# Reading an antibody interface, one swap at a time

How does an antibody grip a surface where oily side chains lie next to acidic ones? Covering nonpolar groups releases water and is generally favorable, but covering a carboxylate is costly unless a polar partner replaces the water it loses. This site poses both problems, with leucines, a methionine and aromatic rings among several aspartates, spread over helices, strands and loops.

The target is a polymerase beta nucleotidyltransferase domain-containing protein from Azospirillum, possibly just one domain of it.

Target sequence: MDTAPQTRAAIAAFRQGAEAVFGSRLESILLFGSRSRDDYTDESDLDLAVILKDEPADPLEEADRVMDIAFVPTMEAGRIVQPFVWSARTLRTSQHPLIRTVREQGVPV

The binder is an antibody Fv with a heavy chain (HC) and a light chain (LC).

Starting design: VH: EVQLVESGGGLVQPGGSLRLSCAASGFTIFRYTIHWVRQAPGKGLEWVAGISDAYDVTYYADSVKGRFTISADTSKNTAYLQMNSLRAEDTAVYYCARMFGSPYLGRYYWGQGTLVTVSS VL: DIQMTQSPSSLSASVGDRVTITCRASQDISGYLAWYQQKPGKAPKLLISWDNRLASGVPSRFSGSGSGTDFTLTISSLQPEDFATYYCQQSGSKPRTFGQGTKVEIK

Modelled complex:
């Protein structure tokens, strides 16, 4: 897992924003992709999955919200924060290749 | 080396159908929203449709809703635009584009475009 | 859908002129606006991303300003390669929409 100060700062800032926006709906934030493994570069996206307790009525609106949260962390860290958002049920049950990657490789942050 | 390559354009009669393809390389399409944007000859850009495969969501401009269908085949890393009931006003160069994960950067990777001409 | 209205639709200018193009959104888009340059037969090229940031490799003579509903692209000293059509595009609301374009022509 990438432990660079810039990566830790970006994750912390993103978490703070997610907690403010989602509050008690927020179950976890998972780091996945190359930065959850040792095969990343400085230009690799910082992939973060926001897991919500509830089923969102409008998944695309939730996707927009997490993209908004990622703005400050991206600017401050100089790295692209690439967020996703799914319900806990979707994380457990989906066969979508991306969601399976999150389920199998995701690291709580 | 993110690349998007459109194909499937051509000449078609009004009322006809055509399927455009957007073959992606250098990334997996299910991670991103894929868009179709068109430009009629001598006119501005018009957003047409988008698909966010990971969220199982599609959306369309009012001008094409009910006539066009966007889809993705993740095994072929390709997005499609099925265009039915074509009209003369659908004549345009059609670009596929990937939004670069973050609206803050405003960045899109664009294909080269494929020309669709609807004419009798 | 959010309507994006550009002014002017076209303009004629000479090399060295200061050029200003405006873009007005039908509702507040929270600054999520980009500017693109397009030359005939080419795909659009990003100039300014939201929060008025220059895209990589774009000359500093290009600048963006504005917030809320009113936005401006400025070319401080027009160069021969800047004769093109310019578009604003909002991403603050779905669907993402473009302005109708502003053609900058040689005088």
């Amino acid at each position: 897992m990438d432990t660079a100060p810039q990566t830790r700062a970006a994750i912390a800032a993103f978490r703070q924003g997610a907690e403010a926006v989602f509050g008690s709906r927020l179950e976890s934030i998972l780091l996945f992709g190359s930065r959850s493994r040792d095969d990343y570069t400085d230009e690799s996206d910082l992939d973060l999955a926001v897991i919500l307790k509830d089923e969102p009525a409008d998944p695309l609106e939730e996707a927009d919200r997490v993209m908004d949260i990622a703005f400050v962390p991206t600017m401050e860290a100089g790295r692209i924060v690439q967020p996703f958002v799914w319900s806990a049920r979707t994380l457990r049950t989906s066969q979508h290749p991306l969601i399976r990657t999150v389920r199998e490789q995701g690291v709580p942050v | 080396e993110v690349q998007l390559v459109e194909s499937g354009g051509g000449l078609v009669q009004p009322g006809g159908s055509l399927r455009l393809s957007c073959a992606a390389s250098g990334f997996t399409i299910f991670r991103y929203t894929i868009h179709w944007v068109r430009q009629a000859p001598g006119k501005g850009l018009e957003w047409v449709a988008g698909i966010s495969d990971a969220y199982d969501v599609t959306y369309y401009a009012d001008s094409v809703k009910g006539r066009f269908t966007i889809s993705a085949d993740t095994s072929k890393n390709t997005a499609y635009l099925q265009m039915n009931s074509l009209r003369a006003e659908d004549t345009a160069v059609y670009y596929c584009a990937r939004m670069f994960g973050s609206p803050y950067l405003g960045r899109y990777y664009w294909g080269q475009g494929t020309l669709v001409t609807v004419s009798s | 859908d959010i309507q994006m209205t550009q002014s002017p639709s076209s303009l004629s200018a000479s090399v060295g002129d200061r050029v200003t193009i405006t873009c007005r959104a039908s509702q507040d888009i929270s600054g999520y606006l980009a500017w693109y340059q397009q030359k005939p037969g080419k795909a659009p090229k990003l100039l300014i991303s939201w929060d008025n940031r220059l895209a990589s490799g774009v000359p500093s003579r290009f600048s963006g300003s504005g917030s809320g509903t009113d936005f401006t692209l400025t070319i401080s000293s027009l160069q021969p390669e800047d004769f093109a059509t310019y578009y604003c595009q909002q991403s603050g609301s779905k669907p993402r929409t473009f302005g109708q374009g502003t053609k900058v022509e040689i005088k």

Binder residues carry an HC or LC label and are numbered sequentially along each chain, not by an antibody scheme. Unlabelled residues belong to the target. Every structure and effect on binding here is a computer model's judgment of the interface, not a measurement.

## Trial 1

What does HC p.Asp53Leu, in CDR-H2, do to the starting design?

Prediction: The swap is predicted to be neutral. HC Asp53 hydrogen-bonds to His96, and leucine keeps a link to that residue through a backbone hydrogen bond. Elsewhere, HC Tyr104 loses touch with Met67. The carboxylate appears dispensable, and the starting design remains the best design so far.

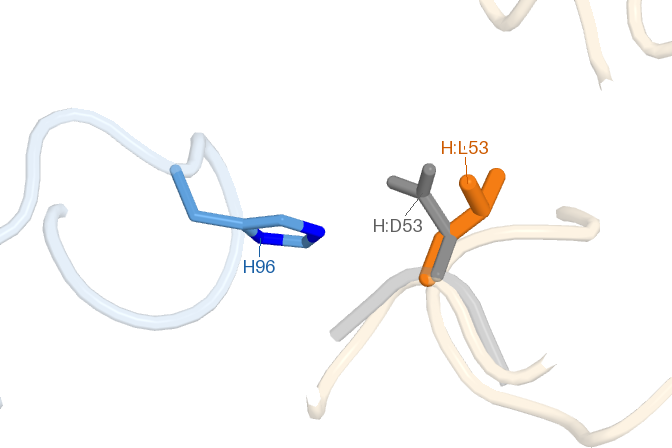
HC p.Asp53Leu beside His96, with the old side chain in gray, the new one in orange and target residues in blue. Here and below, any dashes link polar atoms that lie close in one sampled model; some don't hold up in repeat predictions, and the text doesn't count them.

## Trial 2

How does HC p.Gly101His, in CDR-H3, affect binding?

Prediction: It is predicted to strengthen binding. Glycine only grazes Met67 and Gln82, whereas histidine rests against Met67. The surrounding loop adjusts: HC Pro103 trades Met67 for Phe71, HC Tyr104 reaches Thr74, and HC Arg107 forms a salt bridge with Asp45.

The benefit may come from covering the nonpolar methionine, from the loop's new arrangement, or from both. This becomes the best design so far, and HC His101 is carried forward.

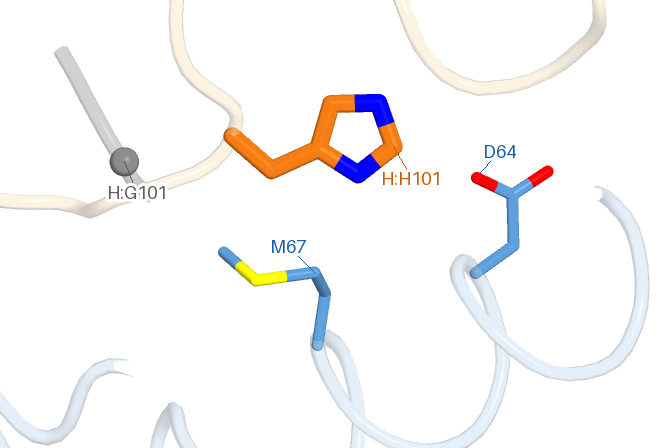
HC p.Gly101His near Asp64 and Met67, with the old binder laid onto the new pose.

## Trial 3

What follows from HC p.Tyr104Trp, further along CDR-H3?

Prediction: A neutral effect is expected. In the best design so far, the tyrosine lies against Thr74 and Ile80 and hydrogen-bonds to the Thr74 backbone. Tryptophan instead bonds to the Met67 backbone and spreads over Met67, Ala70, Phe71 and Thr74.

HC Leu105 also gains Met67, while HC Pro103 loses Phe71. The larger ring seems to exchange one workable fit for another, and the tyrosine stays.

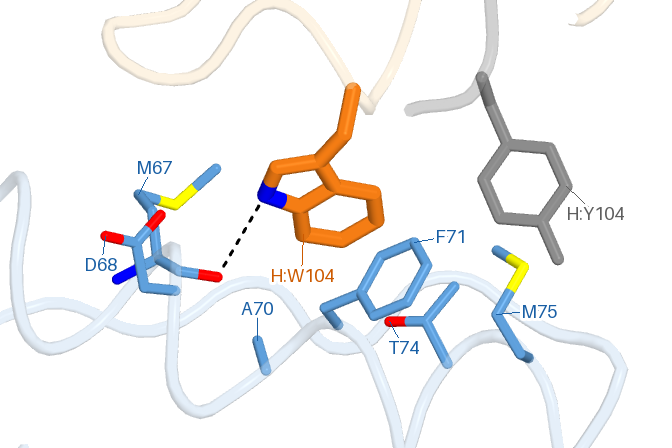
HC p.Tyr104Trp among Met67, Ala70, Phe71 and Thr74, with the old binder laid onto the new pose.

## Trial 4

How does the design respond to HC p.Tyr55Arg, in CDR-H2?

Prediction: The swap is predicted to be strongly deleterious. HC Tyr55 nestles against Ala63, Val85 and Trp86 and hydrogen-bonds to the Val85 backbone. With arginine, the model cannot place the antibody reliably, so there are no new contacts to interpret. A flexible, charged side chain is probably a poor substitute for a flat ring in this largely nonpolar spot. The tyrosine is kept.

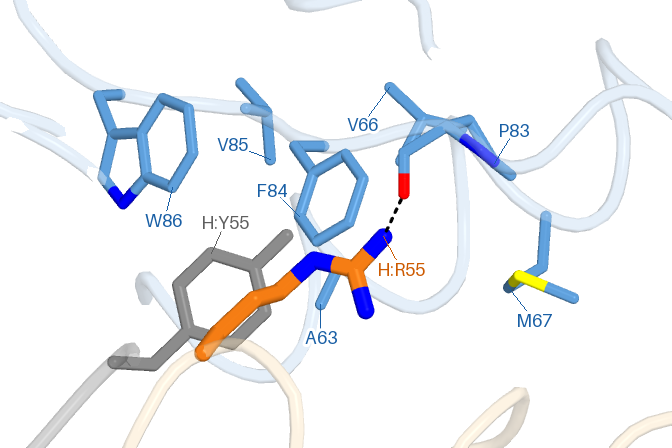
HC p.Tyr55Arg with nearby Ala63, Phe84, Val85 and Trp86.

## Trial 5

What is the effect of HC p.Asp53His, in CDR-H2?

Prediction: Predicted binding is essentially unchanged. Histidine hydrogen-bonds to His96, as aspartate does. In CDR-H3, HC Tyr104 takes up the Phe71 contact that HC Pro103 gives up, and HC Leu105 meets Ile80.

Taken with the leucine result, this suggests a tolerant position where quite different residues can maintain a link to His96. HC Asp53 remains.

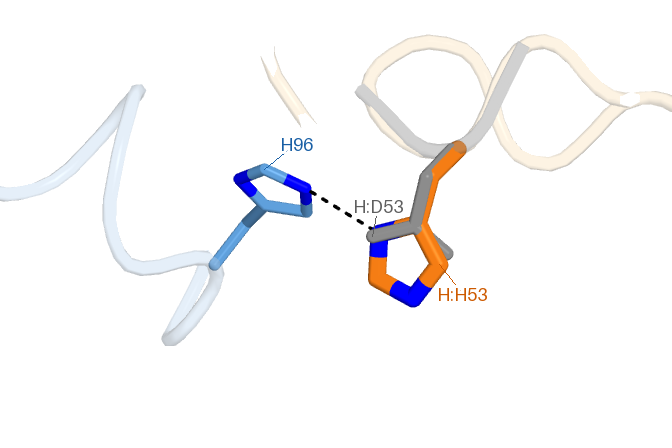
HC p.Asp53His next to His96.

## Trial 6

What happens with HC p.Arg31Thr, in CDR-H1?

Prediction: This is expected to hurt badly. HC Arg31 forms a salt bridge with Asp47 and leans against Leu98, serving both a charged and a nonpolar neighbor. The threonine variant yields no trustworthy binding arrangement. Being short and uncharged, threonine probably cannot do either job well, though the trial does not separate the two. The arginine stays.

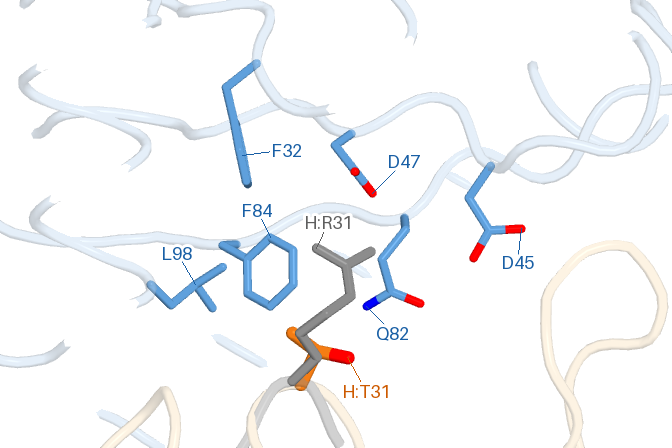
HC p.Arg31Thr near Asp47, Phe84 and Leu98, with the variant laid onto the earlier design's pose.

## Trial 7

How does HC p.Tyr55Leu, in CDR-H2, fare?

Prediction: It is predicted to weaken binding sharply. The tyrosine's fit against Ala63, Val85 and Trp86 gives way to an uncertain placement of the whole binder.

Leucine is nonpolar, so arginine's charge cannot be the whole story at this position. Both replacements lack the aromatic ring and the hydroxyl, which suggests that tyrosine's shape, its bond to the Val85 backbone, or both are important. The swap is dropped.

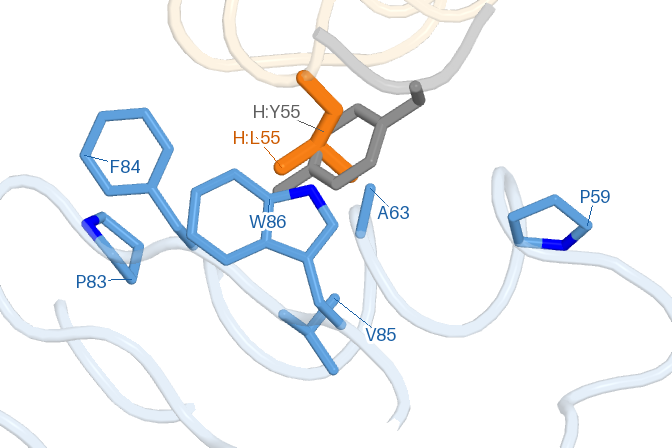
HC p.Tyr55Leu with Ala63, Phe84, Val85 and Trp86 around it.

## Trial 8

What does LC p.Lys94Asn, in CDR-L3, mean for binding?

Prediction: The swap is predicted to be deleterious. LC Lys94 runs alongside Leu60 and forms a salt bridge with Asp64. With asparagine, the modelled docking becomes doubtful. The shorter, neutral amide presumably offers less to the leucine and cannot balance the aspartate's charge. The best design so far is unchanged.

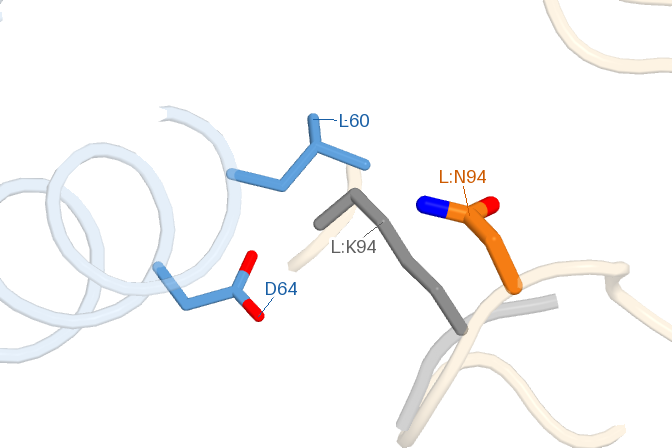
LC p.Lys94Asn near Leu60 and Asp64.

## Trial 9

What comes of HC p.Phe30His, in CDR-H1?

Prediction: Weaker binding is predicted. HC Phe30 covers His96, Pro97 and Leu98, and the histidine variant settles into no dependable pose. Histidine retains a ring, but a smaller and more polar one, which likely suits the proline and leucine less well. The phenylalanine is retained.

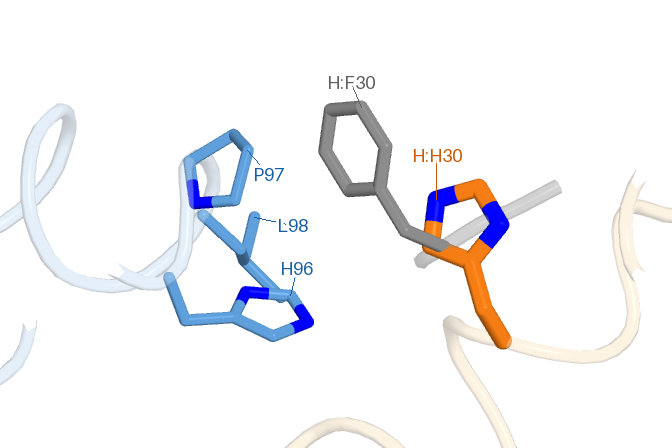
HC p.Phe30His beside His96, Pro97 and Leu98.

## Trial 10

How does HC p.Ala54Gly, in CDR-H2, change the picture?

Prediction: It is expected to hurt a great deal. HC Ala54 meets Trp86 through a backbone hydrogen bond, and the glycine variant cannot be positioned with confidence.

That contact does not explain the result, since glycine has the same backbone groups. One possibility is that losing the methyl group loosens the loop that also presents HC Tyr55. The alanine stays.

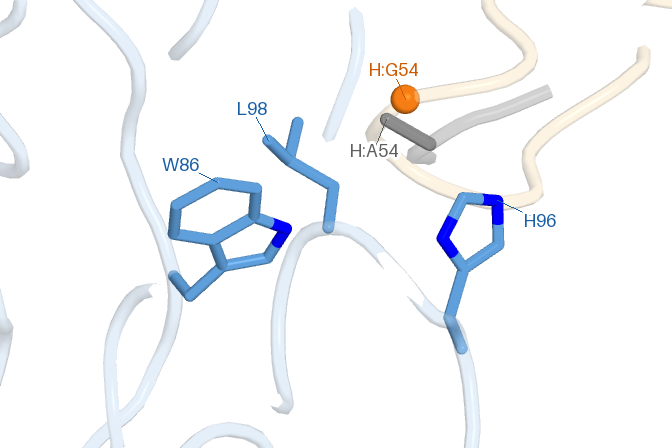
HC p.Ala54Gly near Trp86, His96 and Leu98.

## Trial 11

What is the outcome of LC p.Lys94Arg, in CDR-L3?

Prediction: The swap is predicted to be strongly beneficial. Arginine keeps lysine's contact with Leu60 and its salt bridge with Asp64, so the identity of the partners does not explain the gain.

Geometry might. Arginine reaches slightly further, and its flat guanidinium group can share several hydrogen bonds with a carboxylate. The best design so far now carries LC Arg94 along with HC His101.

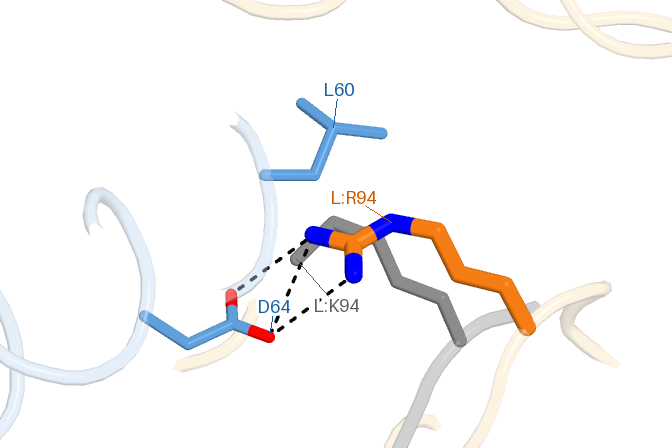
LC p.Lys94Arg with Leu60 and Asp64.

## Trial 12

Which way, if any, does HC p.Val57Ser, in CDR-H2, move binding?

Prediction: It is predicted to weaken binding. Serine still touches Leu60, as valine does, and HC Tyr55 now touches it too. Contact alone is therefore a poor guide. A small hydroxyl-bearing side chain probably shields the leucine less effectively than valine's branched hydrocarbon. HC Val57 is kept.

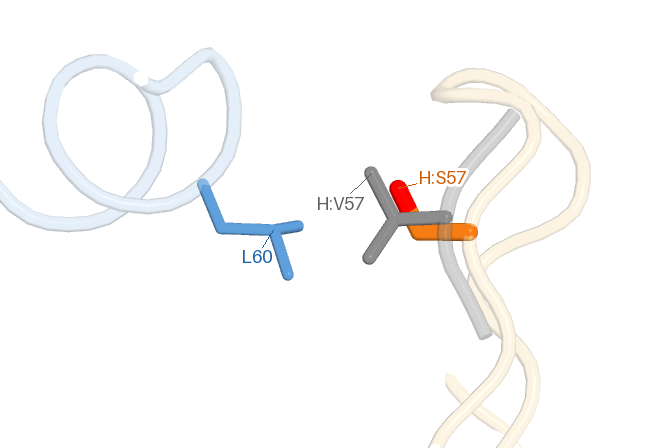
HC p.Val57Ser beside Leu60.

## Trial 13

What results from HC p.Ser102Gly, in CDR-H3?

Prediction: This swap is expected to help. HC Ser102 rests against Met67, while glycine makes no lasting contact with the target. Its neighbor HC His101, however, gains a hydrogen bond to Asp68.

Glycine's backbone freedom may let the loop aim the histidine better, which would outweigh the lost contact. HC Gly102 joins the best design so far.

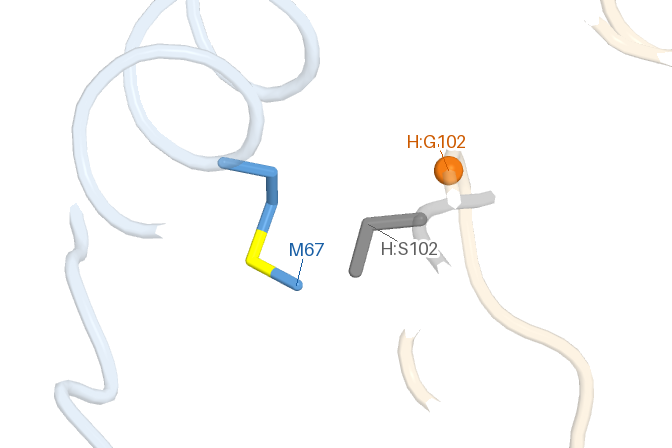
HC p.Ser102Gly near Met67.

## Trial 14

What does LC p.Arg94Ile, in CDR-L3, do?

Prediction: A large loss of binding is predicted. Isoleucine keeps neither arginine's contact with Leu60 nor its salt bridge with Asp64, and has no consistent partner on the target. The hydrogen bond from HC His101 to Asp68 also disappears. A short, branched side chain seems to lack both the reach and the charge for this spot, so the arginine remains.

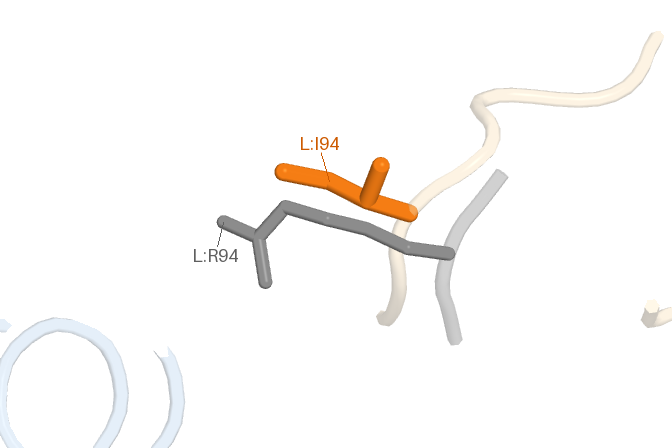
LC p.Arg94Ile, with the old binder laid onto the new pose and no target residue close enough to be drawn.

## Trial 15

How does LC p.Arg94Phe, in CDR-L3, compare with the best design so far?

Prediction: It is predicted to be strongly deleterious. Phenylalanine does contact Leu60, but the salt bridge with Asp64 is gone, as is the bond between HC His101 and Asp68.

Touching the leucine thus appears insufficient. Asparagine, isoleucine and phenylalanine all lack the positive charge that lysine and arginine share, which points to pairing with Asp64 as the main requirement. The swap is not kept.

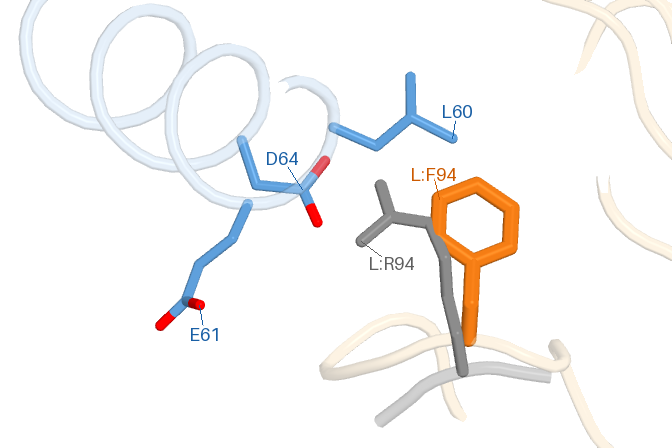
LC p.Arg94Phe near Leu60, Glu61 and Asp64.

## The resulting design

The best design overall combines HC p.Gly101His, HC p.Ser102Gly and LC p.Lys94Arg. It is predicted to bind much more strongly than the starting design, and its interface is modelled with confidence.

Final design: VH: EVQLVESGGGLVQPGGSLRLSCAASGFTIFRYTIHWVRQAPGKGLEWVAGISDAYDVTYYADSVKGRFTISADTSKNTAYLQMNSLRAEDTAVYYCARMFHGPYLGRYYWGQGTLVTVSS VL: DIQMTQSPSSLSASVGDRVTITCRASQDISGYLAWYQQKPGKAPKLLISWDNRLASGVPSRFSGSGSGTDFTLTISSLQPEDFATYYCQQSGSRPRTFGQGTKVEIK

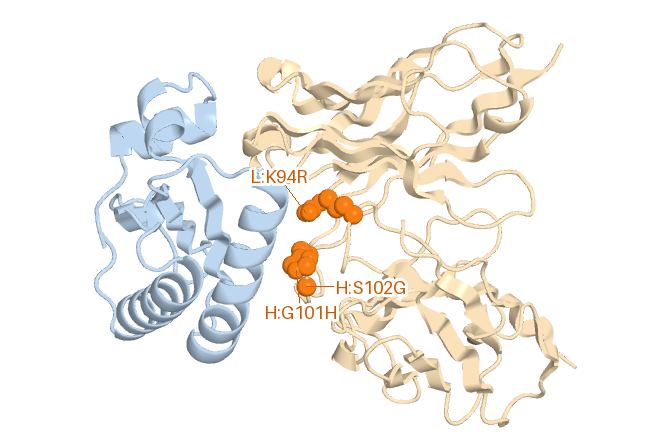
The whole final complex, with the target in pale blue, the binder in pale orange and side chains that differ from the start as orange spheres.

## What this target wants from a binder

The predictions favor long, positively charged side chains where an aspartate lies near a leucine: HC Arg31 at Asp47 and Leu98, and LC Arg94 at Asp64 and Leu60. At the latter position, arginine is favored over lysine.

On the nonpolar patches, they favor HC Tyr55 against Ala63, Val85 and Trp86, HC Phe30 over His96, Pro97 and Leu98, and HC Val57 against Pro59 and Leu60. Next to the tyrosine, HC position 54 does better with alanine than glycine.

In CDR-H3, they favor HC His101, which in the final model touches Asp64 and hydrogen-bonds to Asp68, followed by the flexible HC Gly102. HC position 53 tolerates aspartate, leucine or histidine, and HC position 104 accepts tyrosine or tryptophan. LC Tyr32 at Asp68, LC Trp50 at Phe71 and HC Arg107 at Asp45 also appear in the modelled interface, but no swap tests them.

The predictions argue against uncharged residues at HC position 31 or LC position 94, smaller and more polar residues at HC positions 30 and 57, and giving up the ring and hydroxyl of HC Tyr55.